# Shaping a nanobody against a Methanobrevibacter protein adenylyltransferase

How does a binder cover greasy side chains while satisfying the polar groups beside them? This site on a protein adenylyltransferase from Methanobrevibacter mixes methionine, valine and tyrosine with asparagines and acidic residues, across a helix and nearby loops.

Target sequence, possibly one domain of the protein: MNRKEIAIDFANSLNHPEIEKIILFGSVARGDDTEDSDIDVIIFVANERDEFKINDDVYTKVMDIVCNNMEYISAKIININHYNKYKHNAFYSNVDKEGVILA

Starting nanobody: QVQLVESGGGSVQAGGSLRLSCAASGSISGIMIMGWYRQAPGKQRELVAAIDPGGGTTYADFVKGRFTISRDNAKNTVYLQMNSLKPEDTAVYYCKAFELDPGGRLVRGDYWGQGTQVTVSS

Predicted structure:
Amino acid sequence: MNRKEIAIDFANSLNHPEIEKIILFGSVARGDDTEDSDIDVIIFVANERDEFKINDDVYTKVMDIVCNNMEYISAKIININHYNKYKHNAFYSNVDKEGVILA
Amino acid sequence: QVQLVESGGGSVQAGGSLRLSCAASGSISGIMIMGWYRQAPGKQRELVAAIDPGGGTTYADFVKGRFTISRDNAKNTVYLQMNSLKPEDTAVYYCKAFELDPGGRLVRGDYWGQGTQVTVSS
Repeated sequence: MNRKEIAIDFANSLNHPEIEKIILFGSVARGDDTEDSDIDVIIFVANERDEFKINDDVYTKVMDIVCNNMEYISAKIININHYNKYKHNAFYSNVDKEGVILA
Repeated sequence: QVQLVESGGGSVQAGGSLRLSCAASGSISGIMIMGWYRQAPGKQRELVAAIDPGGGTTYADFVKGRFTISRDNAKNTVYLQMNSLKPEDTAVYYCKAFELDPGGRLVRGDYWGQGTQVTVSS
């Protein structure tokens, strides 16, 4: 299973109503990843406090991918309102350019 | 630093067997999740098998019961027994490992071995 497929499966395993969207970014999304690359993922939640509601399950799913695929998903949980407010900063602009929506 | 050293590669005829070993050494602070990848010429590196510290195993679909991954925790060594080898199994086989801390959390950085060549002739 390639890294994009792994990222899609990871995103689909997260069945939480708090999640607004999940984006693959970084070298895997660009297609220039190497053997040493992580799989970079942003998980957007509706409210700042919602991060704590999903954090343990996200970590469990990251460890499942390590055990089953020997790959590491570097997952960040971000408040979507913060993203929308600051989406033109350099980091979010790069995410918008290269990101692939997973869910 | 952790170092991974593969051994046991070589040339065999189709239907033959090989046993690969990957020994982890160096500053190991915890326990390892270990696995094997392979890369055939012109193809991307692909997972073959993985084993967690408790002995749980995962195999790629193309293995179809022909390969068995096992580990010796006392030696920090993982093995890949490869039976019923086919010409399609010809590749460089790489060991990969993740380290867990004593609390069971993933330590930053994965480790790769240098690779060992497996050649299966028809």

All structures and binding outcomes here are computed predictions, with no measurements behind them. Numbering runs sequentially along each chain and follows no antibody scheme.

At the start, binder Y37, L47, A50, K96 and F98 surround target M70, with Y37 and K96 hydrogen-bonding to its backbone. The binder's CDR3 loop reaches target Y59, V66 and Y72, while framework residues R45 and W112 meet target E35. Each variant is built on the best design so far, the current lead, and compared with it.

## L106→F

Is L106→F predicted to strengthen or weaken binding? It is predicted to strengthen it, and becomes the current lead. This CDR3 leucine lies against target V66 and Y72, whereas phenylalanine meets target Y59. The pose shifts: binder L100 gains contact with target M63, binder V107 with target Y72, and binder R105 forms a salt bridge with target D56. The benefit may come from this rearrangement more than from the ring itself.

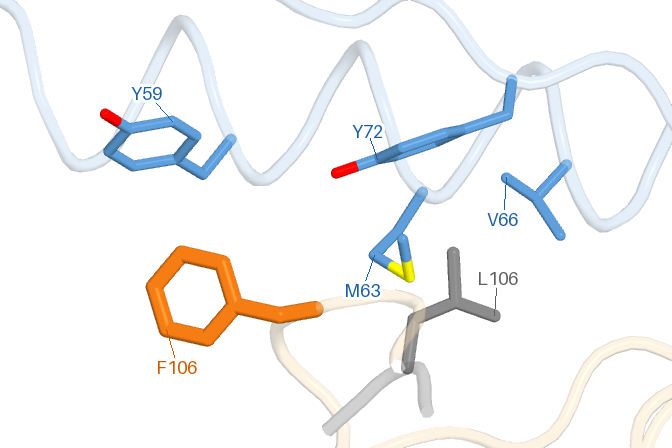
L106→F, with the old side chain in gray, the new one in orange, and target Y59, M63, V66 and Y72 in blue. The close-ups each come from a single predicted structure, whose polar contacts are dashed; the description keeps to bonds found in a majority of the models.

## V107→F

Does V107→F make a stronger or a weaker predicted binder than the current lead? A weaker one. The CDR3 valine rests on target Y72, and with phenylalanine no reliable bound arrangement emerges. The ring may be too bulky here.

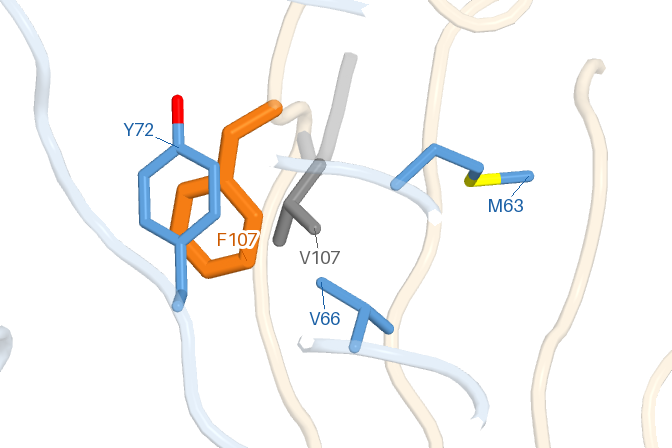
V107→F beside target M63, V66 and Y72.

## T58→N

Is T58→N expected to hurt binding? No, it is essentially neutral, and threonine stays. Both residues at this CDR2 position touch target N68. Asparagine adds a hydrogen bond to its backbone, perhaps merely replacing one made with water.

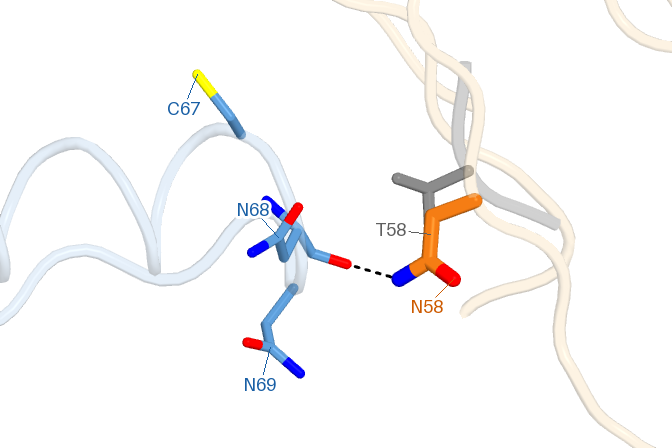
T58→N beside target C67, N68 and N69.

## A50→Q

Does A50→Q enhance predicted affinity? No, it greatly diminishes it. This CDR2 alanine sets its methyl group against target M70, while the glutamine variant cannot be placed with confidence. A longer side chain plausibly crowds the methionine.

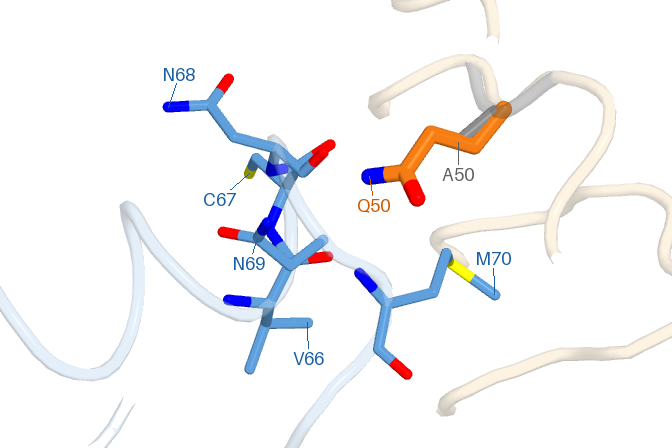
A50→Q laid onto the earlier design's pose, with target V66 through M70.

## F106→I

Does F106→I give the target a stronger partner? No, a far weaker one is predicted. Phenylalanine contacts target Y59, but the isoleucine variant has no dependable pose. Since leucine supports a bound pose here, isoleucine's branching next to the backbone may disturb the loop.

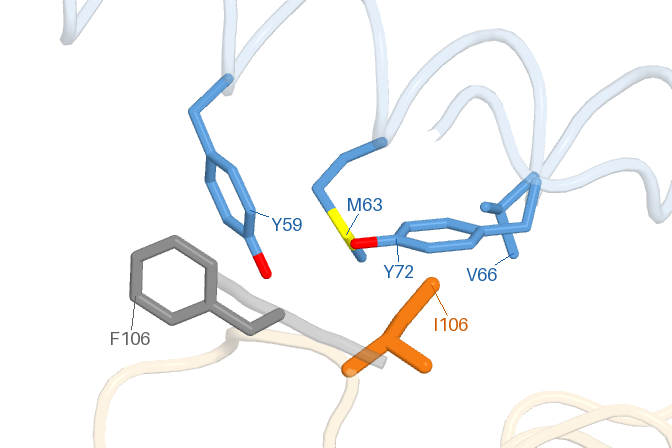
F106→I with target Y59, M63, V66 and Y72.

## K96→L

Is K96→L predicted to strengthen or weaken binding? To weaken it severely. Lysine, at the base of CDR3, lies along target M70, and leucine leaves the binding geometry uncertain. Leucine lacks both lysine's reach and its amine, so hydrophobicity alone seems insufficient.

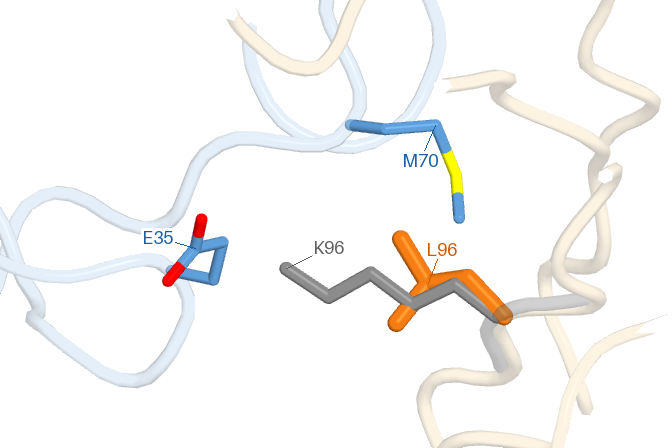
K96→L laid onto the earlier design's pose, with target E35 and M70.

## D110→S

Which describes D110→S, a stronger predicted binder or a weaker one? A stronger one, and S110 joins F106 in the current lead. The CDR3 aspartate grazes target D36, while serine makes no lasting contact with the target. Removing a negative charge near an acidic loop probably relieves repulsion.

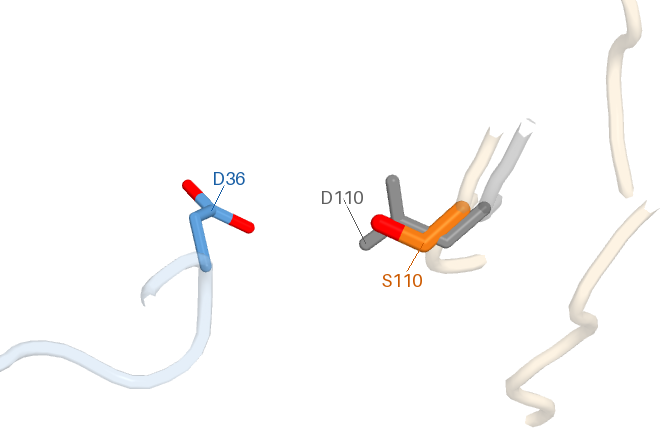
D110→S near target D36.

## F98→L and V107→F

Are F98→L and V107→F together expected to hurt binding? Yes, predicted binding suffers. Binder F98, in CDR3, spans target V66, M70, E71 and Y72, but leucine keeps only the first two. Position 107 still touches target Y72.

Elsewhere, binder Y37 moves its hydrogen bond from the backbone of target M70 to that of N69. Binder F106 leaves target Y59, and binder W112 loses its hydrogen bond to target D36. This variant alone cannot divide the blame between the substitutions.

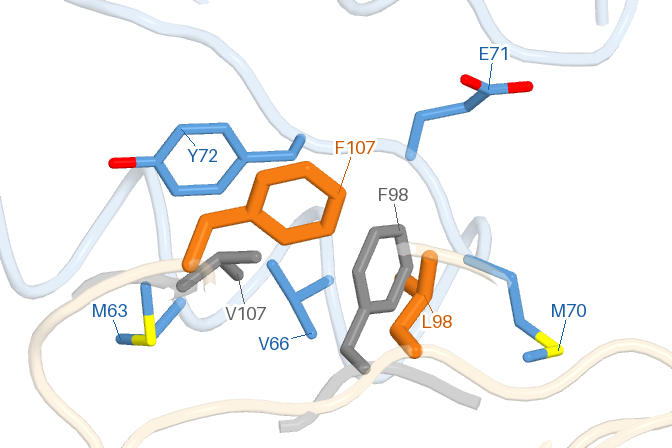
F98→L and V107→F with target M63, V66, M70, E71 and Y72.

## V107→F

Does V107→F alone enhance computed affinity now that the lead carries S110? No, it falls sharply. Phenylalanine touches target Y72 as valine does, but binder F106 loses target Y59. The larger side chain may push the neighboring loop out of place.

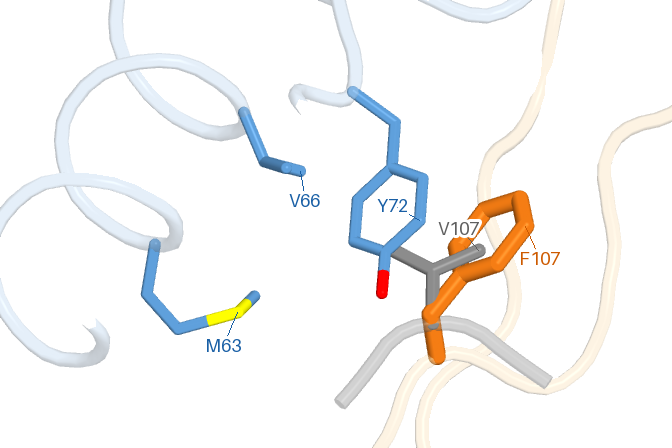
V107→F with target M63, V66 and Y72.

## K96→Y

Would K96→Y offer the target a stronger partner? No, a much weaker one is predicted. In the current lead, lysine both lies against target M70 and hydrogen-bonds to its backbone. Tyrosine, like leucine, yields no trustworthy pose, suggesting a need for a slender, flexible hydrogen-bond donor.

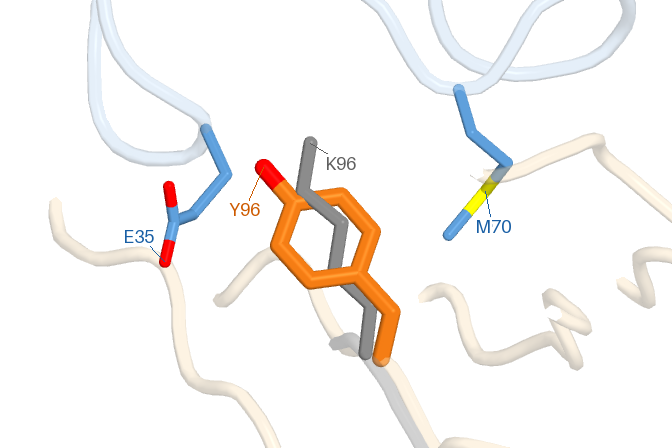
K96→Y near target E35 and M70.

## F106→G

Is F106→G predicted to strengthen or weaken binding? Neither; it stays about the same, and the lead keeps F106. Glycine gives up the contact with target Y59 and only brushes target M63 and Y72. The ring therefore looks dispensable, perhaps because glycine's backbone freedom offsets the lost packing.

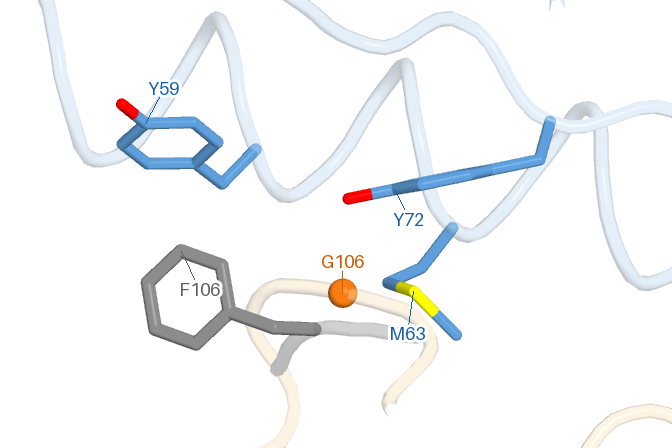
F106→G with target Y59, M63 and Y72.

## F98→V

Is the F98→V variant a stronger or a weaker predicted binder? A weaker one. Valine keeps target V66 and M70 but no longer reaches E71 or Y72. Binder Y37 again switches from the backbone of target M70 to that of N69, and binder F106 leaves target Y59. A new hydrogen bond from binder T58 to target N68 does not compensate. The breadth of the F98 ring appears to matter.

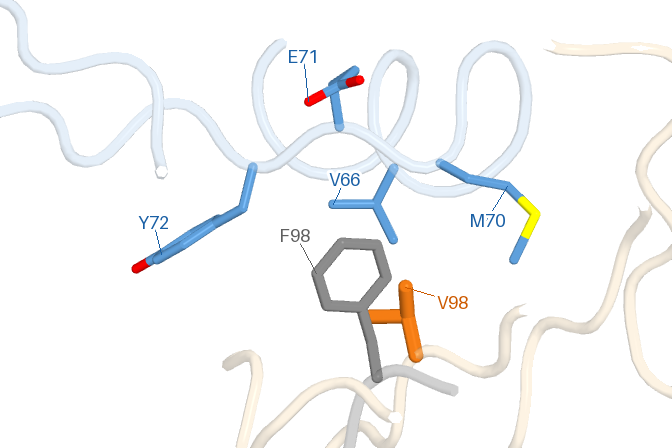
F98→V against target V66, M70, E71 and Y72.

## V107→A

Does V107→A harm predicted binding? Yes, badly. Alanine retains the contact with target Y72 and even adds a hydrogen bond to it through its own backbone, so the contacts do not explain the loss. With both larger and smaller residues faring worse, valine's size and shape may be what fits.

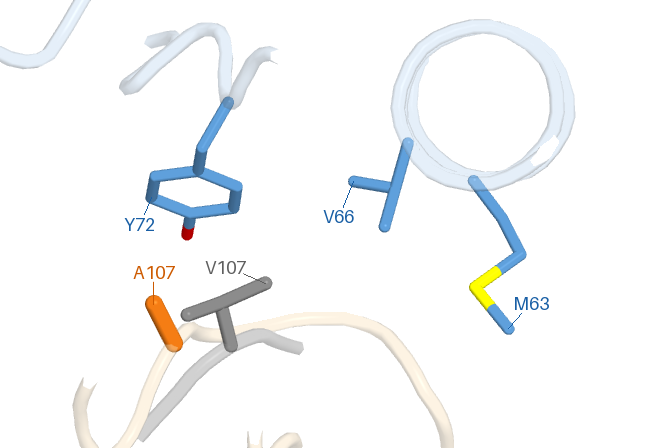
V107→A beside target M63, V66 and Y72.

## M34→Y and F106→G

Do M34→Y and F106→G together enhance predicted affinity? Yes, and both enter the current lead. Position 34, in CDR1, only grazes target M70 before and after. Glycine again trades target Y59 for faint contact with M63 and Y72, while binder I33 leaves target V66.

F106→G alone is neutral on the same lead, which points to Y34, either by itself or in concert with glycine. No new close contact explains the gain, so tyrosine may act through the nanobody's own structure.

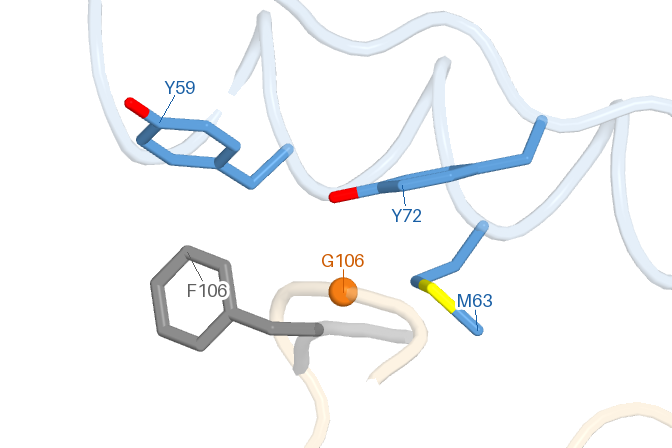
The F106→G substitution of this pair, with target Y59, M63 and Y72.

## V107→F

With Y34 and G106 in place, does V107→F give the target a stronger partner? No, a far weaker one is predicted. Valine now bridges target V66 and Y72, whereas phenylalanine keeps only Y72, although binder I33 regains target V66. Even a neighboring glycine does not seem to make room for the ring.

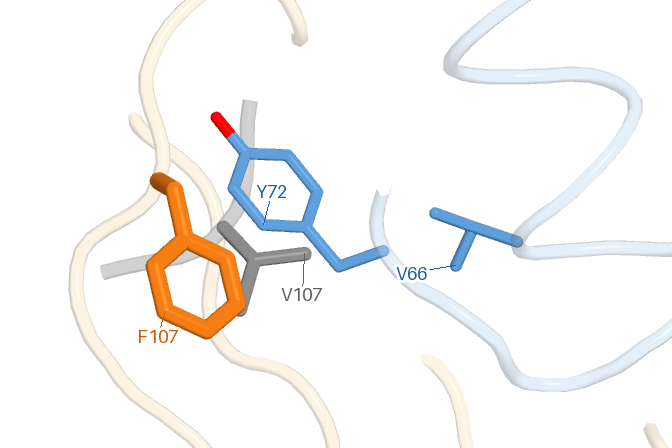
V107→F against target V66 and Y72.

## Y34→L

Is Y34→L predicted to strengthen or weaken binding? To weaken it. Leucine skims target M70 just as tyrosine does, and binder I33 returns to target V66. The result supports a role for tyrosine, though its direct contacts do not reveal why.

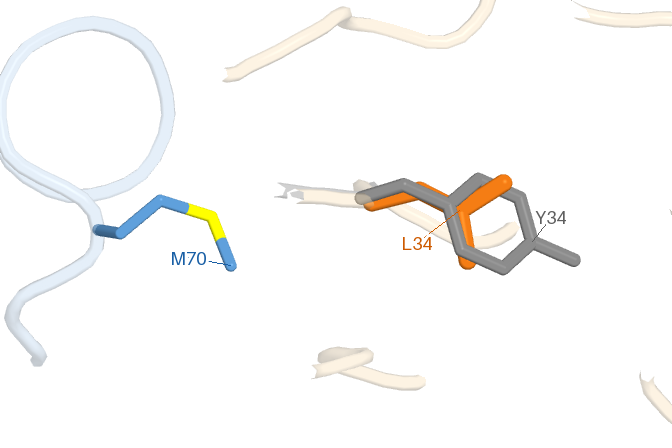
Y34→L near target M70.

## R105→V

Does R105→V make a stronger or a weaker predicted binder? A weaker one. Both residues at this CDR3 position lean on target Y59, and binder I33 regains target V66, so the contacts leave the loss unexplained. Arginine's length, or its positive charge near an acidic surface, may contribute.

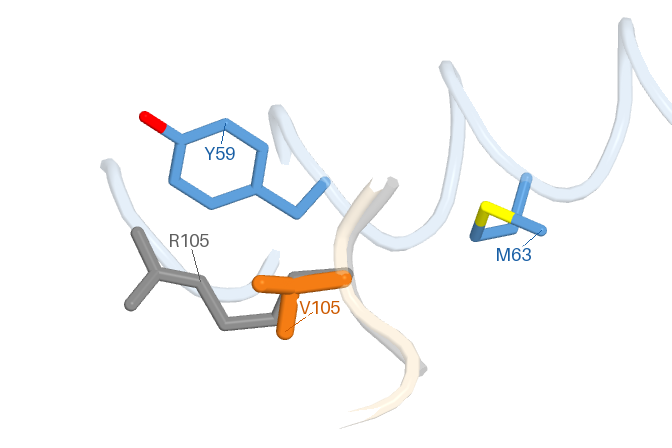
R105→V with target Y59 and M63.

## A50→L

Is A50→L expected to hurt binding? Yes, severely. Alanine touches only target M70, while leucine reaches C67, N68 and N69 as well. Yet binder V107 loses target V66, and binder W112 loses its hydrogen bond to the backbone of target E35. Taken with glutamine's result, this suggests that bulk here, polar or not, keeps the wider interface from seating.

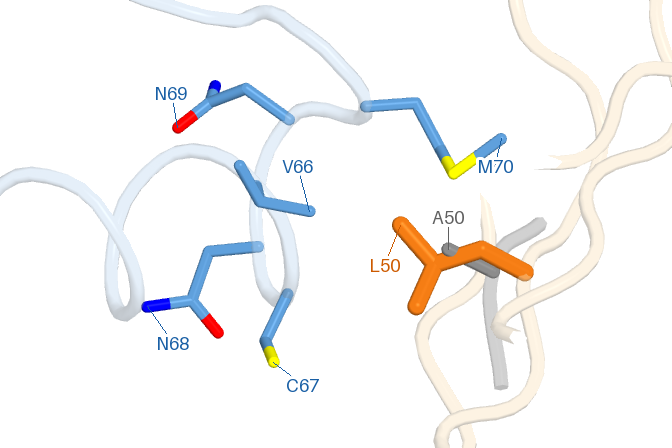
A50→L among target V66, C67, N68, N69 and M70.

## T58→N

Does T58→N enhance computed affinity over the current lead? No, it is comparable, and threonine stays. Threonine now rests on target N68 and hydrogen-bonds to it, while asparagine hardly reaches it. This substitution is neutral whether it gains or loses a hydrogen bond, so the contact probably contributes little.

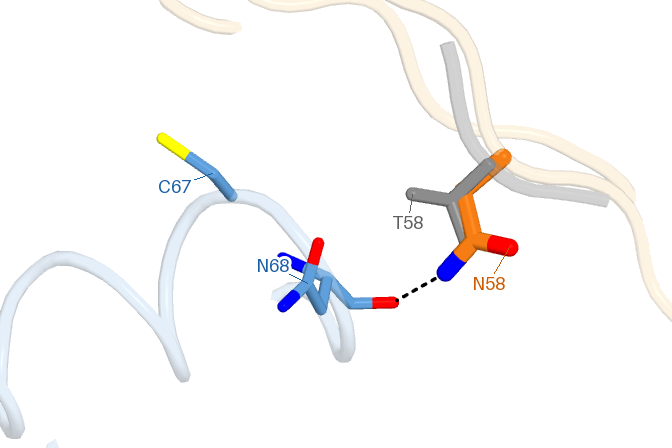
T58→N beside target C67 and N68.

## The resulting design

The best design carries M34→Y, L106→G (by way of phenylalanine) and D110→S. It is predicted to bind far better than the starting nanobody, and its interface is modelled with moderate confidence.

Final nanobody: QVQLVESGGGSVQAGGSLRLSCAASGSISGIMIYGWYRQAPGKQRELVAAIDPGGGTTYADFVKGRFTISRDNAKNTVYLQMNSLKPEDTAVYYCKAFELDPGGRGVRGSYWGQGTQVTVSS

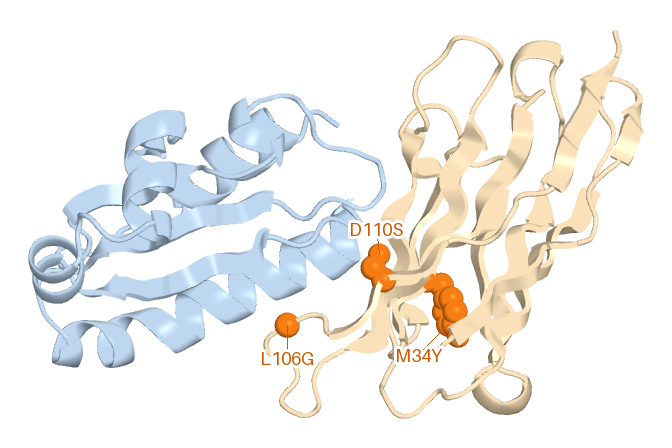
The final complex, with the target in pale blue, the binder in pale orange, and side chains that differ from the start as orange spheres.

## What this target wants from a binder

The predictions favor a close fit around target M70, built from binder Y37, L47, A50, K96 and F98. Position 50 does best small, and position 96 as a lysine that joins Y37 in hydrogen-bonding to the target backbone. Target V66 and Y72 are best covered by a broad aromatic ring at binder position 98 and a compact valine at 107.

Around this core, the predictions prefer tyrosine at binder position 34, arginine at 105 against target Y59, and uncharged serine at 110, near where binder W112 meets target E35 and D36. Binder position 106 accepts phenylalanine or glycine, and 58 accepts threonine or asparagine.

The binder changes they disfavor are added bulk at 50, leucine or tyrosine at 96, a smaller aliphatic residue at 98, isoleucine at 106, and either enlarging or trimming the valine at 107.